User: A tryptophan sits among the strands of this binding site. The target is a lipoprotein SmpA/OmlA domain-containing protein from an unclassified Lachnoclostridium, and the design is a 63-residue minibinder.

Target: MAGARWKGLLLVCSVACLLSGCAHPDSRILAEVLLTEVEHVEDDSGNLKELMQLPGMTDQETADLLGGGEENWTEDKRFYIGRIYHTELYGESCSVFTACGEDIGRTVESVSVWVADGEREVTEEEVQLWLERLSETMDSQPFSEYQSVESGARSWKWVKGEMAASMYRMKDILTISFQPAAGGLV

Starting binder: MSELEELLEFVKKNTPPDDPSLISLLDYVDDNDDEDDEEEYADVLYQLYRKFPPLIRYYKRRR

How should I read the trials?

Expert: Every structure and outcome here is computed, not measured. Each trial is compared with the parent, the best design so far. All changes are in the binder; residues numbered above 63, including that tryptophan, Trp114, belong to the target.

User: What does p.Arg61Lys do? In helix 4, Arg61 forms salt bridges with the target's Asp117 and Glu119 and hydrogen-bonds to the Asp117 backbone.

Expert: It is predicted to be neutral, so the parent stays. Lysine keeps the backbone bond and the Glu119 bridge, which apparently suffice at this acidic loop.

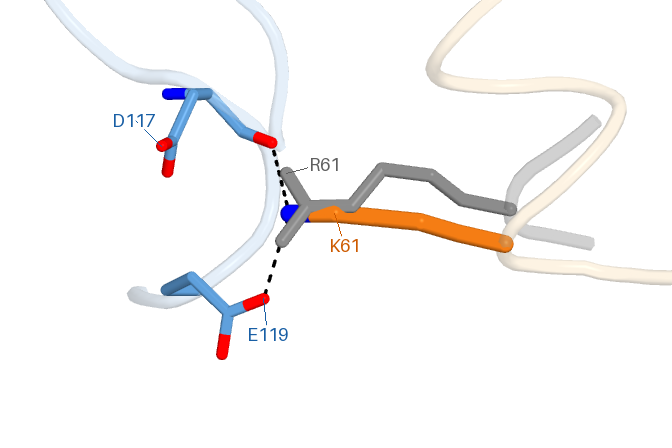
The binder's p.Arg61Lys beside Asp117 and Glu119, with the old side chain gray, the new one orange and target residues blue. Dashes in these pictures mark polar contacts in a single prediction; the discussion ignores those that don't recur across predictions.

User: What about p.Pro16Leu, p.Ser21Asp, p.Leu55Ala and p.Arg61Tyr together? Loop residue Pro16 rests on the target's Tyr146, Leu55 on Tyr168, and Arg61 holds the acidic loop. Ser21 has no steady partner.

Expert: The set is expected to reduce affinity and is dropped. No reliable binding arrangement emerges. Lost packing or lost charge could be responsible, but no single change can be blamed.

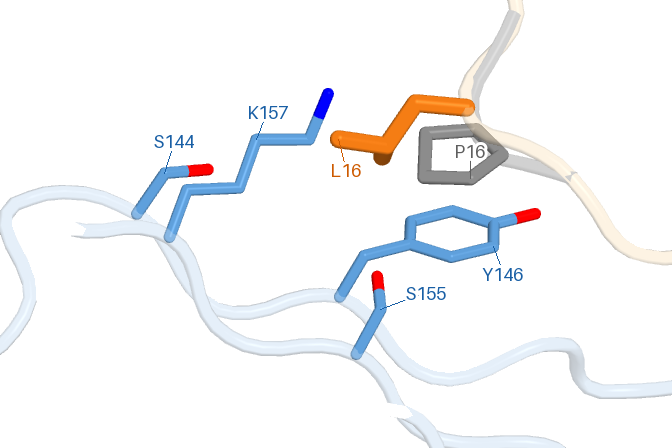
The p.Pro16Leu change with the target's Ser144, Tyr146, Ser155 and Lys157.

User: In helix 3, Asp43 only grazes the target's Phe79. How does p.Asp43Tyr fare?

Expert: The modelled interface improves greatly, and this becomes the parent. Tyr43 lies against Phe79 and Glu102 and hydrogen-bonds to the latter. The binder's Tyr46 also gains contact with Ile81, and Arg50 with Ile81 and Ala99. A ring with a hydroxyl probably suits this aromatic and acidic patch better than another negative charge.

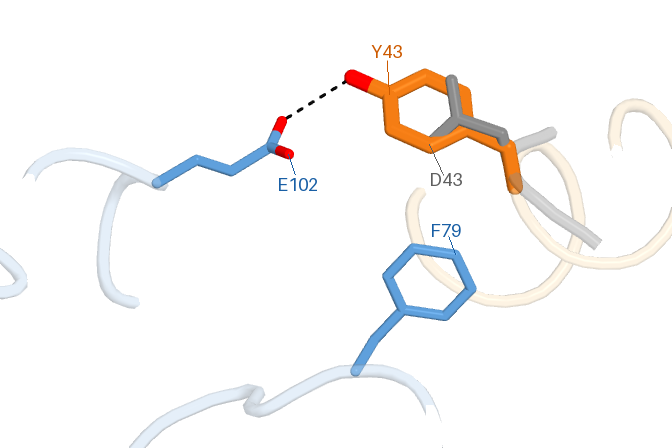
The p.Asp43Tyr change with the target's Phe79 and Glu102.

User: One turn along, Tyr46 touches the target's Thr74, Phe79, Ile81 and Glu102. What happens with p.Tyr46Thr?

Expert: It is a far poorer predicted binder and is discarded. The model cannot place it with confidence, plausibly because a short, branched side chain cannot span that patch and is less at home in a helix.

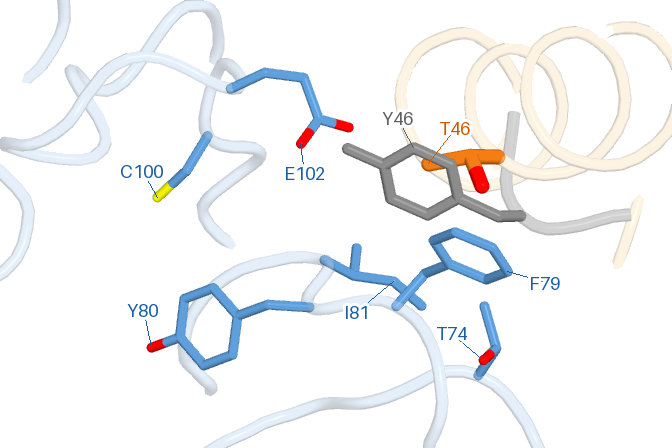
The p.Tyr46Thr change amid the target's Thr74, Phe79, Ile81 and Glu102.

User: And p.Lys60Asp? Lys60, in helix 4, pairs with the target's Glu75.

Expert: The charge reversal is predicted to be neutral and is not adopted. Asp60 finds no lasting partner, while the binder's Lys13 pairs with Glu150 elsewhere. The Glu75 bridge seems dispensable.

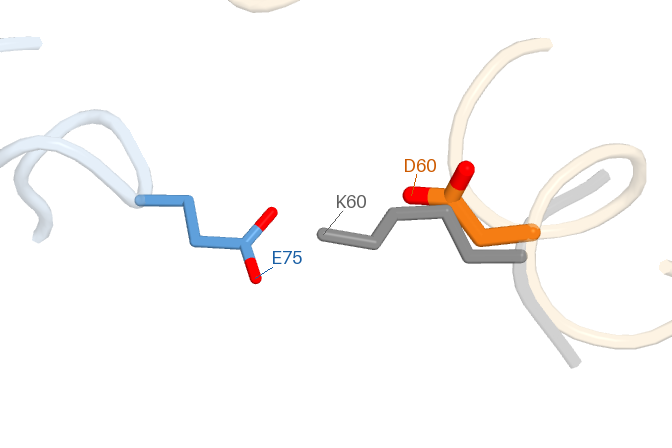
The p.Lys60Asp change near the target's Glu75.

User: What does p.Tyr46Ala do to that ring's hold on Thr74, Phe79, Ile81 and Glu102?

Expert: The modelled interface deteriorates, so tyrosine stays. Ala46 reaches only Phe79. The binder's Tyr43 loses its hydrogen bond, and Arg50 shifts from Ala99 and Glu109 toward Tyr80 and Glu102. The ring probably helps seat its neighbours. Alanine costs less than threonine despite being smaller, perhaps because it favors a helix.

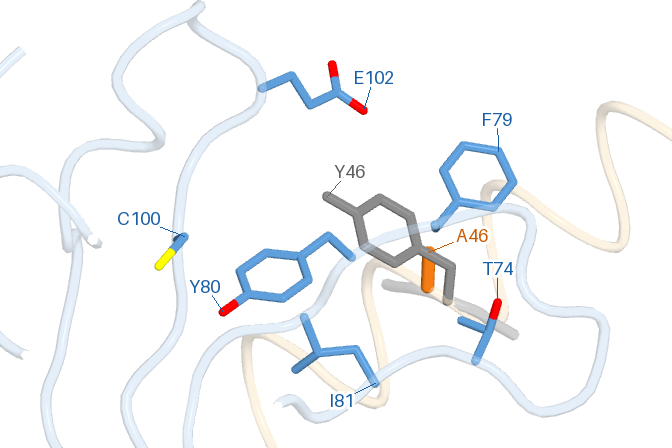
The p.Tyr46Ala change amid the target's Thr74, Phe79, Ile81 and Glu102.

User: Take p.Ala42Val, p.Tyr46Phe, p.Arg57Lys and p.Tyr58Leu together. Ala42 touches the target's Arg78, Tyr46 covers the Phe79 patch, Arg57 lies on Phe97 and Trp114, and Tyr58 on Met170 and Ile173.

Expert: This combination is predicted to be strongly deleterious and is set aside. It yields no dependable placement, so there are no contacts to explain why. Helices 3 and 4 may both be disturbed.

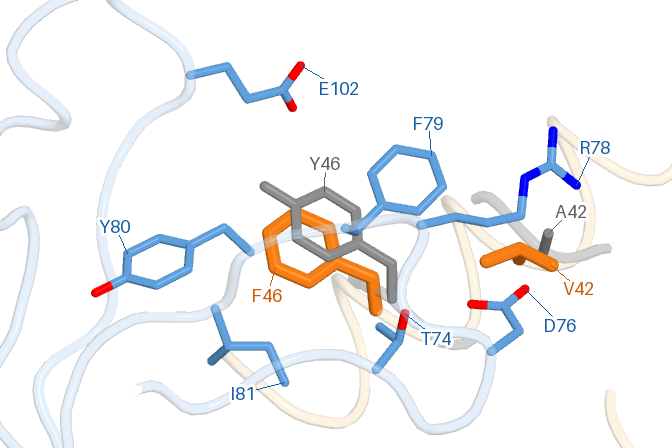
The p.Tyr46Phe and p.Ala42Val changes near the target's Arg78, Phe79, Ile81 and Glu102.

User: Pro54, early in helix 4, sits on the target's Trp114 and Thr175. What about p.Pro54Leu?

Expert: It is expected to enhance affinity and is carried forward. Leu54 keeps those partners and adds Asp117 and Ile173, while the binder's Pro53 now meets Trp114. The longer nonpolar side chain likely fills the space beside the tryptophan more fully.

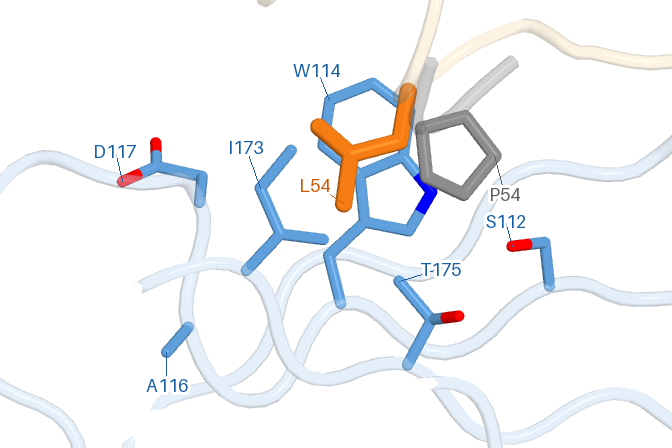
The p.Pro54Leu change with the target's Trp114, Asp117, Ile173 and Thr175.

User: Ala42 now just brushes the target's Asp76, Arg78 and Phe79. How does p.Ala42Lys compare?

Expert: It is about level by the score, and the parent stands. Lys42 brings a like charge near Arg78, but new salt bridges may compensate: the binder's Glu39 with Arg78, and Arg57 with Asp117.

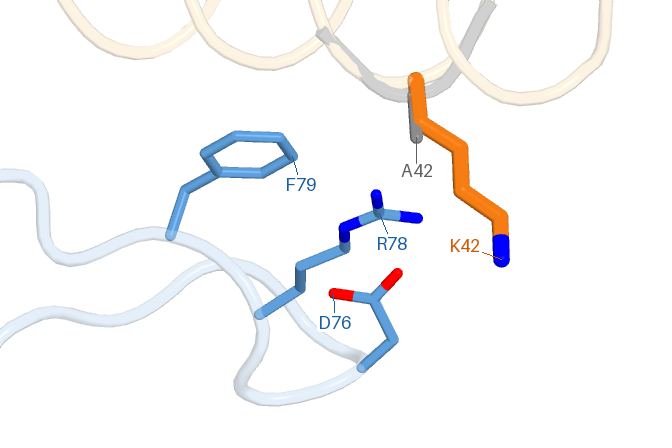
The p.Ala42Lys change near the target's Asp76, Arg78 and Phe79.

User: What about p.Tyr43Glu, replacing the ring that contacts Phe79 and hydrogen-bonds to Glu102?

Expert: That is inferior by the score and is not kept. Glu43 still touches Phe79 but loses Glu102, and the binder's Arg50 leaves Ala99. As with the original aspartate, an acid seems ill suited to facing the target's glutamate.

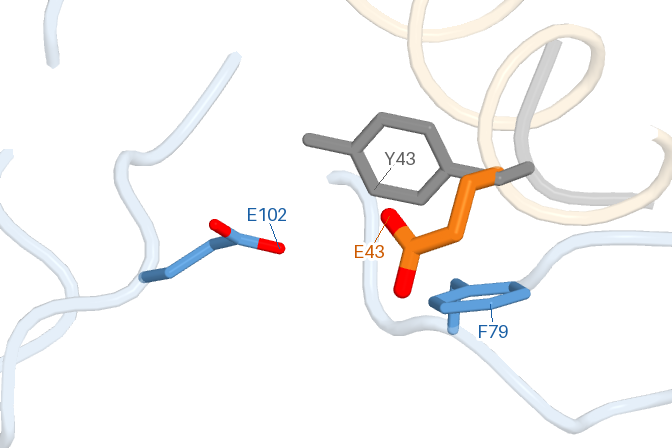
The p.Tyr43Glu change with the target's Phe79 and Glu102.

User: Consider p.Pro16Val, p.Pro17Ala, p.Arg50Tyr and p.Lys60Val. Both prolines rest on the target's Tyr146, and Lys60 pairs with Glu75. Arg50 lies along Ile81 and Ala99, bonds to the Cys100 backbone and bridges to Glu109.

Expert: Together they are expected to reduce affinity sharply, with no trustworthy pose, and are dropped. Since the Lys60 bridge looks expendable, suspicion falls on losing Arg50 or the rigid prolines, though neither is tested alone.

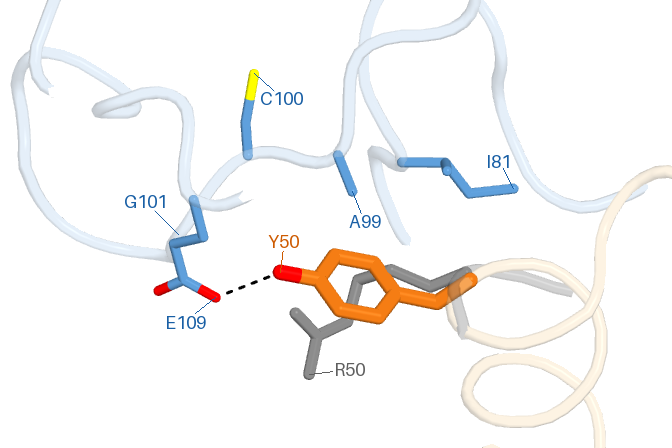
The p.Arg50Tyr change with the target's Ile81, Ala99, Cys100 and Glu109.

User: How about p.Ala42Asn, p.Tyr46Phe, p.Arg57Met and p.Tyr58Gln? Ala42 skims the loop around the target's Arg78, Tyr46 covers the Phe79 patch, Arg57 touches Trp114, and Tyr58 lies on Met170 and Ile173.

Expert: The modelled interface deteriorates badly, and the parent remains. Asn42 still only skims, Phe46 keeps the tyrosine's partners, and Met57 touches Phe97 and Trp114. Gln58 holds Ile173 but loses Met170, while the binder's Arg50 leaves Ile81 and Pro53 leaves Trp114. These modest shifts hardly explain so large a drop. Both sets containing Phe46 fare badly, but neither isolates it.

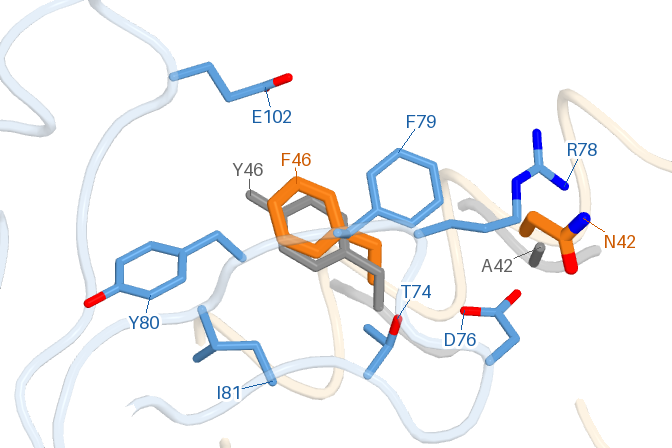
The p.Tyr46Phe and p.Ala42Asn changes near the target's Arg78, Phe79, Ile81 and Glu102.

User: Leu8, in helix 1, makes no steady contact with the target. What does p.Leu8Ile do?

Expert: It is predicted to be neutral, and leucine stays. Ile8 likewise has no partner, as might be expected of a conservative swap away from the interface.

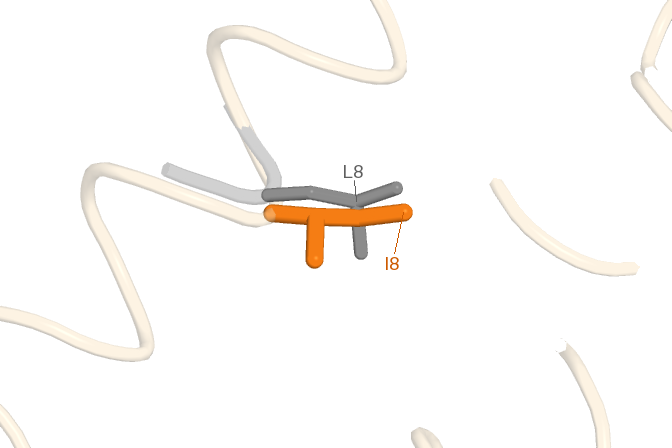
The p.Leu8Ile change, with no target residue close enough to draw.

User: What of p.Leu45Ile, p.Tyr49Arg, p.Arg50Lys and p.Tyr58Glu? Leu45 has no steady partner, and Tyr49 grazes the target's Thr74, Glu75 and Ile81. Arg50 engages Ile81, Ala99, Cys100 and Glu109, while Tyr58 covers Met170 and Ile173.

Expert: This is a better predicted binder and becomes the parent. Arg49 settles on Ile81, Lys50 and Glu58 preserve their predecessors' contacts, and Ile45 stays uninvolved. The binder's Lys51 gains a salt bridge to Glu109 and Arg57 one to Asp117, while Lys60 loses its bridge and Arg61 loosens its hold. Better charge pairing may contribute, but the credit belongs to the set.

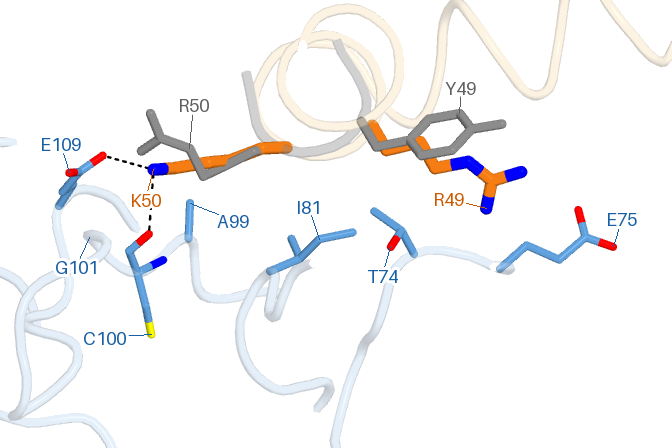
The p.Arg50Lys and p.Tyr49Arg changes with the target's Ile81, Ala99, Cys100 and Glu109.

User: Val44, in helix 3, has no lasting target contact. And p.Val44His?

Expert: It is predicted to be deleterious, so valine remains. His44 finds no partner either. The binder's Lys51 loses Glu109, although Arg57 gains a bond to the Asp117 backbone. The effect looks indirect, perhaps through the binder's own packing.

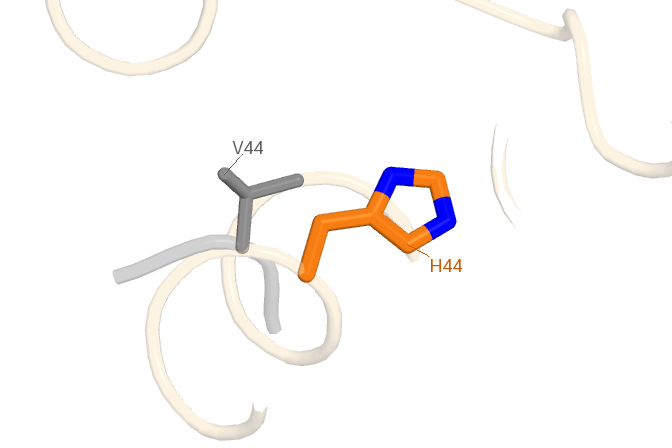
The p.Val44His change, with no target residue near enough to show.

User: Arg57 now lies against the target's Asp117 and forms salt bridges with it and Glu119. What about p.Arg57Lys alone?

Expert: Predicted affinity is essentially unchanged, and the parent is kept. Lys57 gives up the packing but retains both bridges, suggesting that charge is what counts here.

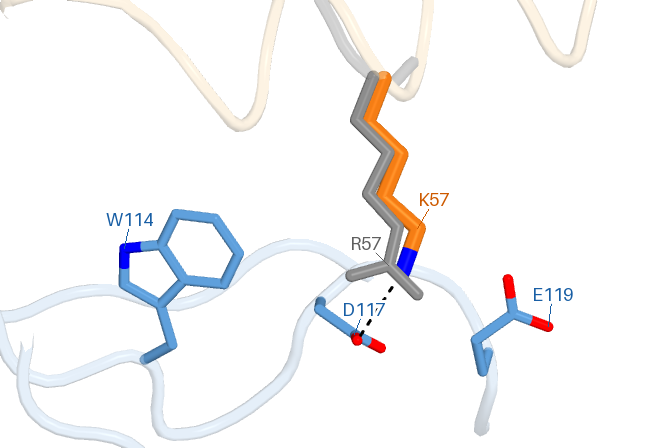
The p.Arg57Lys change with the target's Trp114, Asp117 and Glu119.

User: Which design is best overall?

Expert: The one carrying p.Asp43Tyr, p.Leu45Ile, p.Tyr49Arg, p.Arg50Lys, p.Pro54Leu and p.Tyr58Glu. It is a far better predicted binder than the start, with a confidently modelled interface.

Final binder: MSELEELLEFVKKNTPPDDPSLISLLDYVDDNDDEDDEEEYAYVIYQLRKKFPLLIREYKRRR

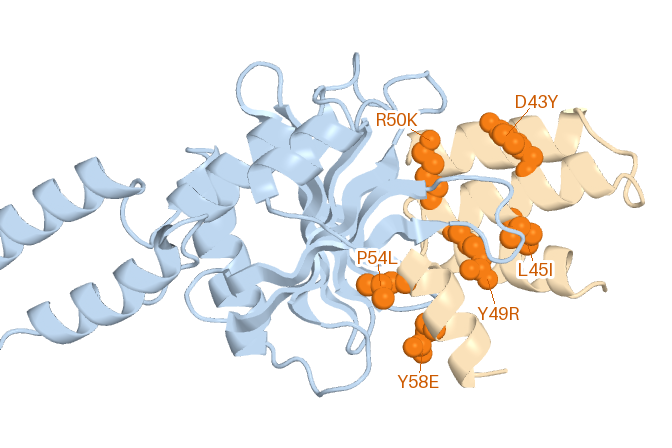
The final complex, with the target pale blue, the binder pale orange and side chains that differ from the start as orange spheres.

User: What does this target want from a binder?

Expert: The predictions favor tyrosines at binder positions 43 and 46, covering the target's Phe79, Ile81 and Glu102, and leucine at 54 against Trp114 and Ile173. Long positive side chains suit position 50, facing Glu109, and 57, facing Asp117 and Glu119; arginine and lysine both serve. The best model also keeps Pro16 and Pro17 on Tyr146, with Leu55 and Glu58 against Met170, though none is tested singly. Positions 8, 42, 60 and 61 tolerate the single changes tried. The predictions argue against an acid at 43, a small residue at 46, and histidine at 44, even though that position makes no steady contact with the target.